# An antibody Fv against a Prevotella Knr4/Smi1-like protein

The starting design is an antibody Fv that sits across a helix and neighbouring loops of its target, a Knr4/Smi1-like domain-containing protein from Prevotella.

Target sequence: MKTDLIERINSYLNKYQSFNPQPANDKDIKQAEVMLNVVFDSDYKQFIKTFGACYVGVDIYGIRSSNDLKEETVVDLTKLYKEAGWAIADDCYIISLDSSGNPIMMNKSGEVVLFDHDNGDSVILANSFEELIEDNLPD

Starting design: VH: QVQLVQSGAEVKKPGASVKVSCKAFGYTFTRATVHWVRQAPGQGLEWVGWILPKFDIIKYAQKFQGRVTMTRDTSISTAYMELSRLRSDDTAVYYCARLVLLDGGVPFDVWGQGTMVTVSS VL: DIQMTQSPSSVSASVGDRVTIACRASQDISNNLNWYQQRPGKAPQLLIYAASSLQSGVPSRFSGSGSGTDFTLTINSLQPEDFATYYCQQLTNLTVTFGGGTKLEIK

Predicted complex (target, then binder):
């Protein structure tokens, strides 16, 4: 991710000090990739290693739970929705939810995809993780 | 073991509402959707809808939209289905069923015993 | 919504017979098709999932086949306990549809 975006995220999170994130380490990230049988996006990995799970205009789930994000992890969410019968590709993983609980996922190409359970449509929300954050980060 | 236990039979008048409960045992209630399926006497199975208890995500069959409400209480591992403005053709056995991911598919592996709802004048 | 057409609606057969039940989807559902057995006064029970996978504890005389729109449940060497009603069921886009059922009766 661009250095200026990282600085903007850090400035946003420091302004709202009620949040206490727990950054992921490389060991836990590799374990999660094995458990899900996926390869995490490099910008997503950088984000959770730097900031952990947090809200940045959008909820970003990580390896370790967060009080602000209902104590959910990327592993638990991805497994939950697959087990609930959602048509999630094997190489996709859930990094966020919309306000209706629809999964926001990353695919193998690094695209961010929303699946709307009411109408069964999938849409590309962003072409990259960095773009998702840039589009949602409050000023 | 894994089981779903439903509330007892109900007799209702037309225009009333009924609320059927489905209590889960032997698995983590929040990790599986609960579906509701009904069967009128001598008839086939008819899907009513589902709830994902973890996040209270709900989908209703189009036929029941506006008359059905699905809720849950995660503290007692119980799902509920309420059907309002009852009429005689709502007389049926109402089942809850758990959807599960098995290798290659997503079937209903466990069903409740059923709750008979009779709507009569 | 996807309609499921199940045939025949009923069949009379004897112990030891081979019975075939058909299920047709109104559009391609790949292998997202399950089969259930229901005895009178009982809840349905899972027989087959993903078109052809046998549920644990189901006798090997039951088999499922098909993909796309046309599916078949076959019971080889019918036993007395197999006299029941059978339903196919699809799940696509988190929406469920059942076939109309096939009642298997003793001849």
């Amino acid at each position: 991710m661009k250095t200026d975006l990282i600085e903007r995220i850090n400035s946003y999170l420091n302004k709202y000090q009620s949040f206490n994130p727990q950054p992921a380490n490389d060991k836990d990230i590799k374990q999660a990739e094995v458990m899900l049988n996926v390869v995490f996006d490099s910008d997503y990995k950088q984000f959770i290693k730097t900031f952990g799970a947090c809200y940045v205009g959008v909820d970003i789930y990580g390896i370790r739970s967060s009080n602000d994000l209902k104590e959910e992890t990327v592993v638990d969410l991805t497994k939950l929705y697959k087990e609930a019968g959602w048509a999630i590709a094997d190489d996709c993983y859930i990094i966020s939810l919309d306000s209706s609980g629809n999964p926001i996922m990353m695919n193998k190409s690094g695209e961010v995809v929303l699946f709307d359970h009411d109408n069964g449509d999938s849409v590309i929300l962003a072409n990259s993780f960095e773009e998702l954050i840039e589009d949602n980060l409050p000023d | 073991q894994v089981q779903l236990v439903q509330s007892g039979a109900e007799v209702k008048k037309p225009g009333a509402s009924v609320k059927v409960s489905c209590k889960a045992f032997g698995y983590t209630f929040t990790r599986a959707t609960v579906h509701w399926v009904r069967q009128a006497p001598g008839q086939g199975l008819e899907w009513v809808g589902w709830i994902l208890p973890k996040f209270d995500i709900i989908k209703y069959a189009q036929k029941f939209q506006g008359r059905v409400t699905m809720t849950r209480d995660t503290s007692i591992s119980t799902a509920y289905m309420e059907l309002s403005r009852l009429r005689s053709d709502d007389t049926a056995v109402y089942y809850c069923a758990r959807l599960v991911l098995l290798d290659g598919g997503v079937p209903f592996d466990v069903w409740g015993q059923g709750t008979m709802v009779t709507v009569s004048s | 919504d996807i309609q499921m057409t199940q045939s025949p609606s009923s069949v009379s057969a004897s112990v030891g017979d081979r019975v075939t039940i058909a299920c047709r989807a109104s559009q391609d559902i790949s292998n997202n098709l399950n089969w259930y057995q229901q005895r009178p006064g009982k809840a349905p029970q899972l027989l087959i999932y993903a078109a052809s996978s046998l549920q644990s504890g189901v006798p090997s005389r039951f088999s499922g086949s098909g993909s796309g729109t046309d599916f078949t449940l076959t019971i080889n060497s019918l036993q007395p306990e197999d006299f029941a009603t059978y339903y196919c069921q699809q799940l696509t886009n988190l929406t469920v549809t059942f076939g109309g059922g096939t009642k298997l009766e003793i001849k």

Binder residues are marked HC (heavy chain) or LC (light chain) and numbered sequentially along each chain; unmarked residues belong to the target.

CDR-H2 supplies much of the interface, reaching from Glu72 and the helix around Leu80 to the loop residues Trp86 and His117. HC Arg31 and HC Lys54 form salt bridges with Glu83 and Glu72, respectively. CDR-H3 meets Glu83 through HC Leu101, while CDR-L3 lies against Trp86, His117 and Gly120.

All structures and binding outcomes here are computed predictions, with no experiment behind them. Each step is compared with the reference, the best design up to that point.

## CDR-H2 and its neighbours

Step 1 combines HC T33V and HC F55Y. HC Thr33 grazes Ala84, while HC Phe55 nestles among Glu72, Leu77, Leu80, Tyr81 and Leu97. With these edits, the complex is predicted to form far less readily, and the start remains the reference. The variant cannot be placed reliably. An added hydroxyl may suit the largely nonpolar patch poorly, but the two edits are not separated.

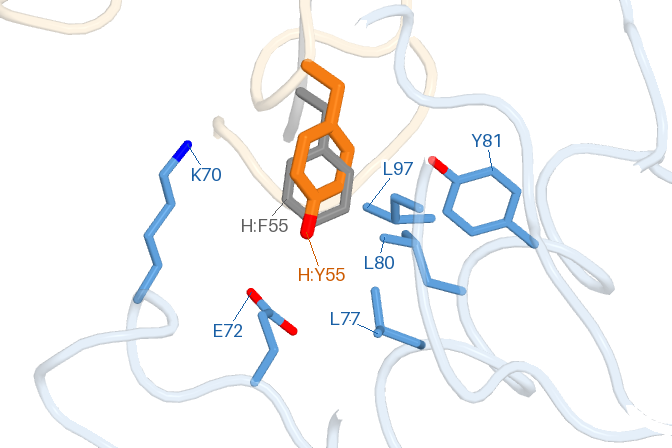
HC F55Y near Leu77, Leu80, Tyr81 and Leu97, with the old side chain gray, the new one orange and target residues blue. Each close-up shows one of several predicted models, with close polar atoms joined by dashes; the description keeps to bonds found in a majority of the models.

Step 2, HC I57V, shortens an isoleucine that contacts Tyr81, Trp86, Gly101 and His117. Predicted binding is improved, and the variant becomes the reference. Valine keeps these contacts except Tyr81, which HC Leu52 takes up. HC Arg31 exchanges its salt bridge to Glu83 for one to Glu72 and hydrogen-bonds to the Asp76 backbone. The smaller side chain may let the neighbouring loops settle more comfortably against the helix.

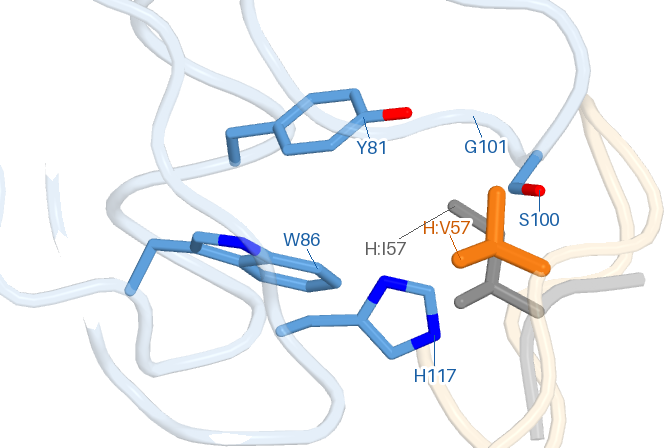
HC I57V beside Tyr81, Trp86, Gly101 and His117.

Step 3 pairs HC K59N with LC N93H. In the reference, HC Lys59 hydrogen-bonds to the His117 backbone, and LC Asn93 only brushes His117 and Gly120. Engagement with the target is expected to fade sharply, so neither edit is kept. No dependable arrangement emerges. Asparagine may be too short to make the lysine's bond, although the light-chain edit could also contribute.

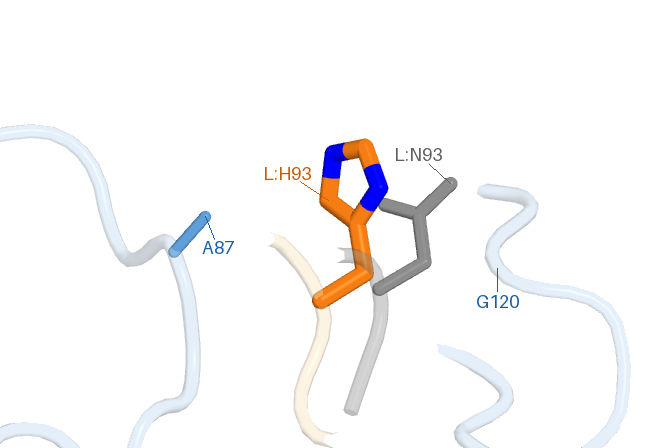
LC N93H near Ala87 and Gly120, with the variant laid onto the earlier design's pose.

Step 4, HC V57L, replaces the valine resting against Trp86, Gly101 and His117. In this model, the edit appears to leave the binder much worse at binding, and valine stays. The new contacts are uncertain. Since valine outranks both isoleucine and leucine, the site probably prefers a compact side chain, and may also favor branching close to the backbone, which leucine lacks.

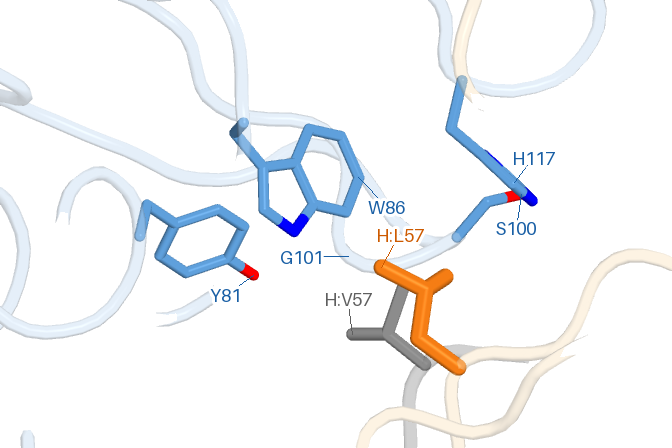
HC V57L beside Tyr81, Trp86, Gly101 and His117.

Step 5, HC I58V, trims a residue that hydrogen-bonds to His117 through its own backbone. The model says this greatly weakens the interface, and the edit is dropped. There is no trustworthy structure to inspect, and the earlier contacts do not explain the loss, because valine offers the same backbone. The isoleucine may help support the shape of CDR-H2.

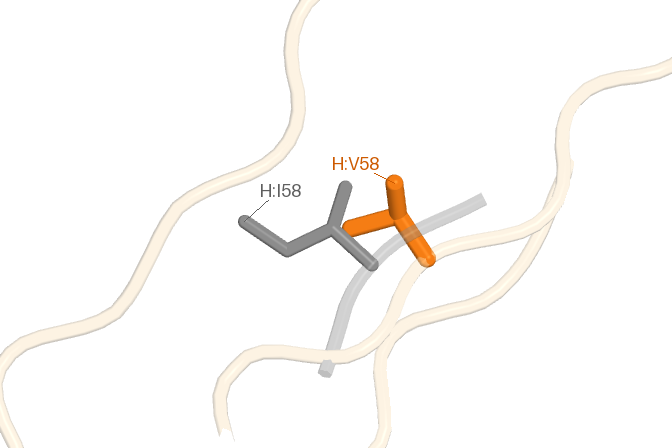
HC I58V, with no target residue close enough to be drawn.

## CDR-H3 and CDR-L3 around the end of the helix

Step 6 introduces HC L102K and HC V106H. HC Leu102 has no lasting contact with the target, and HC Val106 just reaches Gly85. Set against the reference, the variant has superior computed binding, and both edits are carried forward. HC His106 lies against Gly85 and hydrogen-bonds to the Lys82 backbone, while HC Val57 loses touch with His117. HC Lys102 finds no steady partner, but its charge may complement nearby Glu83. Either edit, or both, could account for the gain.

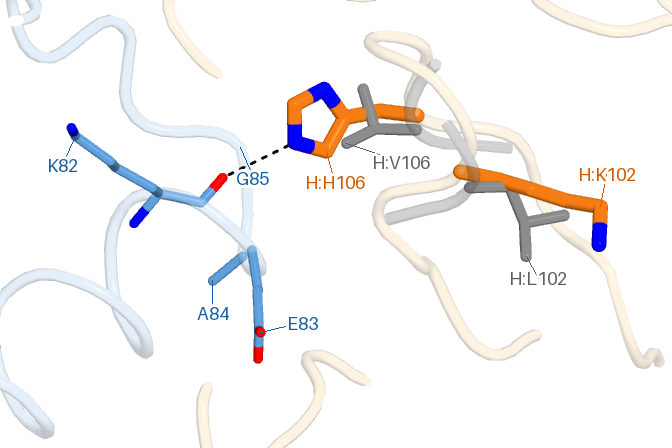
HC V106H and HC L102K near Lys82, Glu83, Ala84 and Gly85.

Step 7, HC K102A, removes that unpartnered lysine side chain. The complex is predicted to form less readily, so lysine is retained. Alanine touches Glu83, and HC Leu101 gains a backbone-to-backbone hydrogen bond with the same residue. However, HC Arg31 leaves Glu72 and Asp76 to return to Glu83, and HC Thr33 loses Ala84. The lysine seems to matter indirectly, perhaps through longer-range attraction or the seating of the loops.

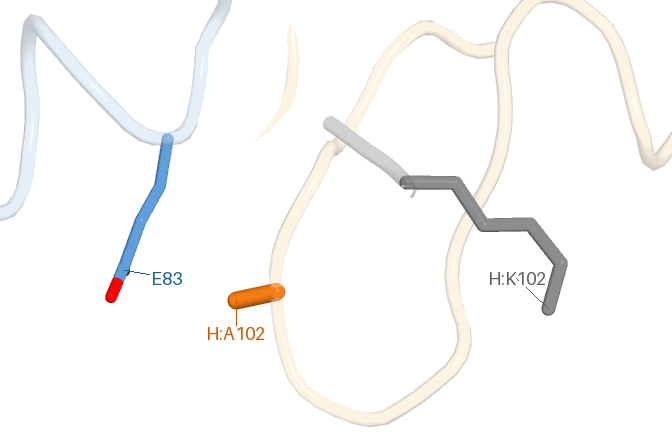
HC K102A near Glu83, with the old binder laid onto the new pose.

Step 8 joins HC H106T to LC L94I. HC His106 engages the Lys82 backbone and Gly85, and LC Leu94 covers Gly85, Trp86 and His117. Modelled binding is severely impaired, and the reference stands. Threonine makes no bond to Lys82 and only skims Gly85. Isoleucine keeps Trp86 and His117 but gives up Gly85, and HC Leu52 loses Trp86. Both edits plausibly loosen the hold on this loop, in unknown shares.

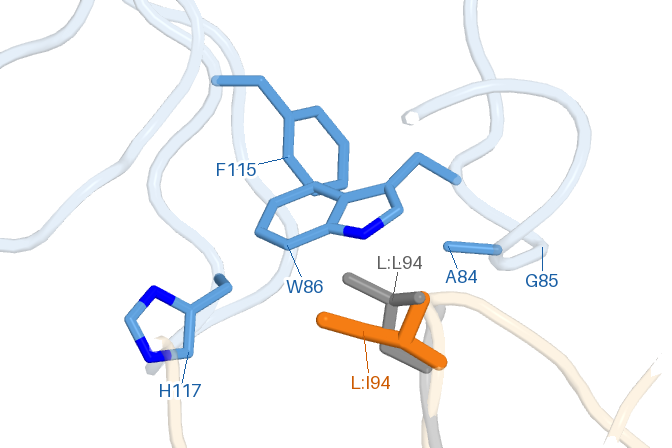
LC L94I beside Gly85, Trp86 and His117.

Step 9 combines HC V57G and LC L94V. HC Val57 touches Trp86 and Gly101, while LC Leu94 meets Gly85, Trp86 and His117. Predicted engagement fades markedly, and both edits are set aside. The model finds no convincing placement. Shrinking two neighbours of Trp86 may leave its ring poorly covered, and glycine may also make CDR-H2 too flexible.

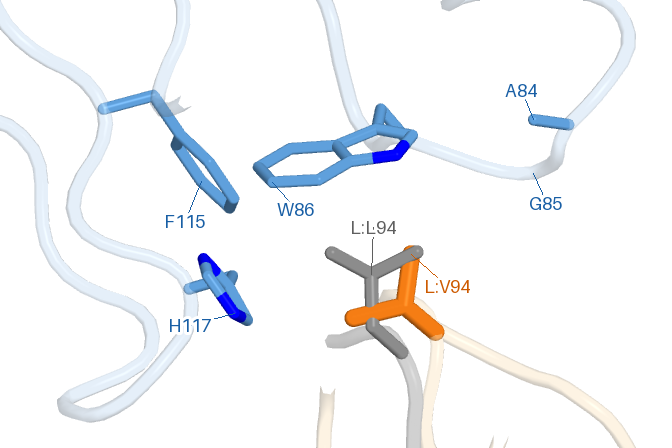
LC L94V beside Gly85, Trp86 and His117.

## The His117 loop

Step 10, HC K59E, reverses the charge of a lysine that lies along His117 and hydrogen-bonds to its backbone. In the model, the binder appears worse at binding, and lysine stays. Glutamate still touches His117, but loses the bond and sits close to Asp118. A carboxylate cannot replace lysine as a hydrogen-bond donor, and repulsion from the aspartate probably adds to the cost.

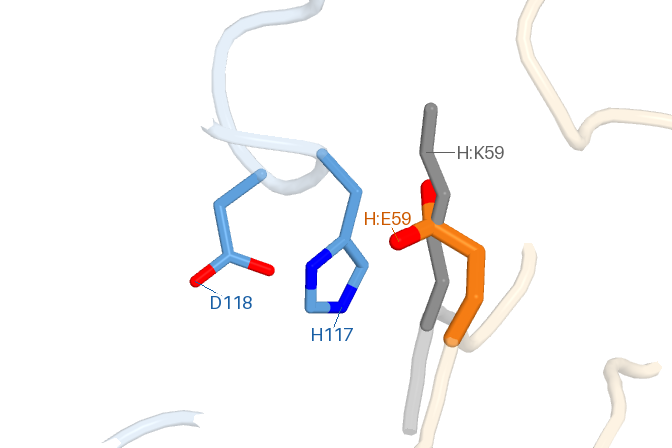
HC K59E next to His117 and Asp118.

Step 11, HC W50Y, changes the aromatic residue that spans Trp86 and His117. The model says the interface weakens, so tryptophan is kept. Tyrosine reaches only Trp86. HC Thr33 gains contact with Trp86 and a hydrogen bond to the Ala84 backbone, and LC Asn93 meets Phe115. Meanwhile HC Arg31 releases Glu72 and Asp76, and HC Leu52 leaves Leu80. The broader indole probably holds the two target loops in a way these new contacts cannot make up for.

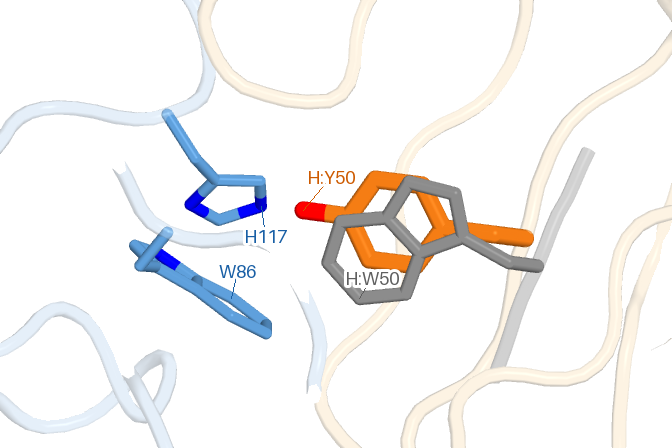
HC W50Y next to Trp86 and His117.

## The acidic rim

Step 12, HC K102E, puts an acid in place of the CDR-H3 lysine that has no persistent target contact. Against the reference, computed binding is far inferior, and the edit is discarded. Glutamate presses against the like-charged Glu83. HC Leu101 gains a backbone bond to Glu83, but HC Arg31 loses Glu72, HC Thr33 loses Ala84, and HC His106 loses its bond to Lys82. The order of lysine, then alanine, then glutamate suggests that charge matters here even without a salt bridge.

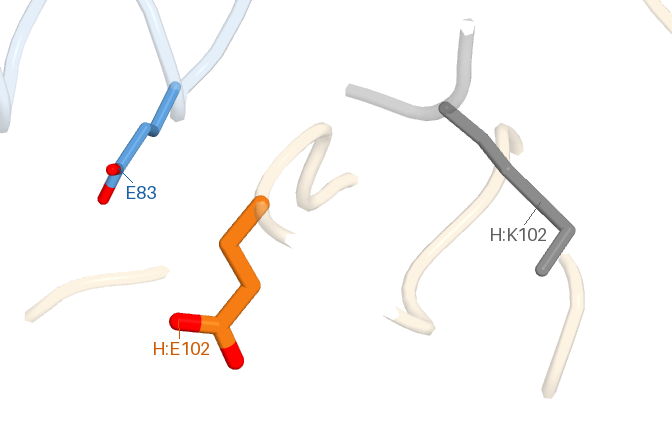
HC K102E near Glu83, with the old binder laid onto the new pose.

Step 13 couples HC R31V with LC N93Y. HC Arg31 pairs with Glu72, hydrogen-bonds to the Asp76 backbone and leans on Leu80; LC Asn93 has no regular partner in this reference. The complex is expected to form much less readily, and neither edit is adopted. Valine retains only Leu80, while tyrosine reaches Gly120. Losing the arginine's polar contacts is a plausible cause, though the tyrosine's effect is not isolated.

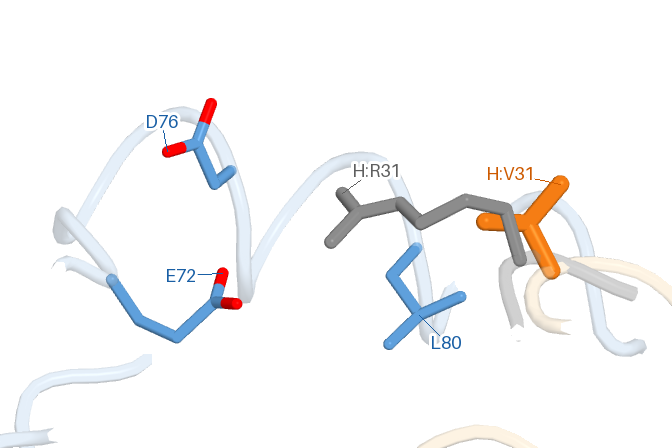
HC R31V near Glu72, Asp76 and Leu80.

## The nonpolar surfaces at Trp86 and Leu80

Step 14 makes the edits HC A32K and LC L94G. HC Ala32 has no sustained target contact, whereas LC Leu94 rests on Gly85, Trp86 and His117. Predicted binding is heavily impaired, leaving the reference unchanged. The variant's position on the target is unresolved. Glycine removes a nonpolar side chain from the interface, and lysine may crowd CDR-H1; either could be responsible.

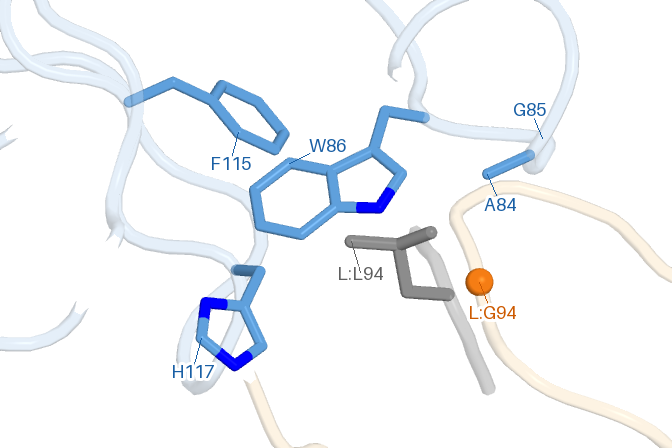
LC L94G beside Gly85, Trp86 and His117.

Step 15 combines HC L52I and HC F55L. HC Leu52 contacts Leu80, Tyr81 and Trp86, and HC Phe55 contacts Glu72, Leu77, Leu80 and Leu97. Modelled engagement falls steeply, and the reference holds. Isoleucine trades Tyr81 for Ala84, and the new leucine touches only Leu80 and Tyr81. HC Thr33 also loses Ala84, and HC Val57 loses Trp86. Both replacements are hydrophobic, so shape and reach probably matter, although neither edit is tested alone.

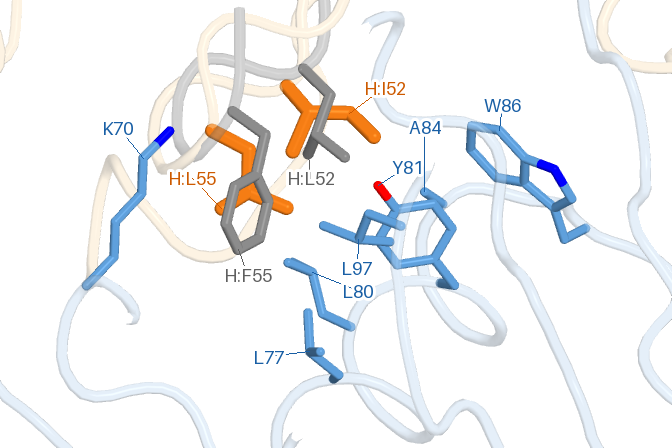
HC F55L and HC L52I among Leu77, Leu80, Tyr81, Ala84, Trp86 and Leu97.

## The interface as a whole

The best design carries HC I57V, HC L102K and HC V106H. Its predicted binding is far better than that of the start, and its interface is modelled with confidence.

Final design: VH: QVQLVQSGAEVKKPGASVKVSCKAFGYTFTRATVHWVRQAPGQGLEWVGWILPKFDVIKYAQKFQGRVTMTRDTSISTAYMELSRLRSDDTAVYYCARLVLKDGGHPFDVWGQGTMVTVSS VL: DIQMTQSPSSVSASVGDRVTIACRASQDISNNLNWYQQRPGKAPQLLIYAASSLQSGVPSRFSGSGSGTDFTLTINSLQPEDFATYYCQQLTNLTVTFGGGTKLEIK

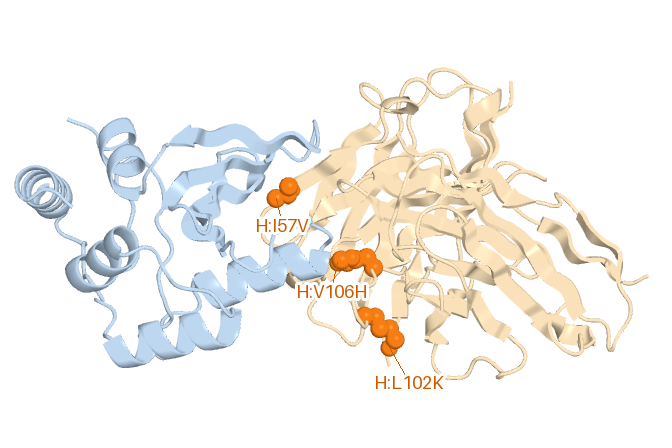
The whole final complex, with the target pale blue, the binder pale orange and the side chains that differ from the start as orange spheres.

The predictions favor a closely fitted nonpolar centre. HC Phe55 reaches Leu77, Leu80 and Leu97, while HC Trp50, HC Leu52, HC Val57 and LC Leu94 gather around Trp86. Single edits support a broad aromatic ring at HC 50, a compact branched side chain at HC 57 and isoleucine at HC 58.

Around this centre, they favor positive charge and hydrogen-bonding side chains: HC Arg31 and HC Lys54 at Glu72, HC Lys59 at the His117 backbone, HC Lys102 near Glu83, and HC His106 at the Lys82 backbone. The evidence for HC 31, HC 52, HC 55, HC 106 and LC 94 comes from paired edits, and that for HC 54 from contacts alone.

The predictions disfavor acids at HC 59 and HC 102, leucine at HC 57, and stripping side chains from around Trp86. Even conservative exchanges in CDR-H2 call for care, since this target appears to ask for a particular shape as well as a hydrophobic surface.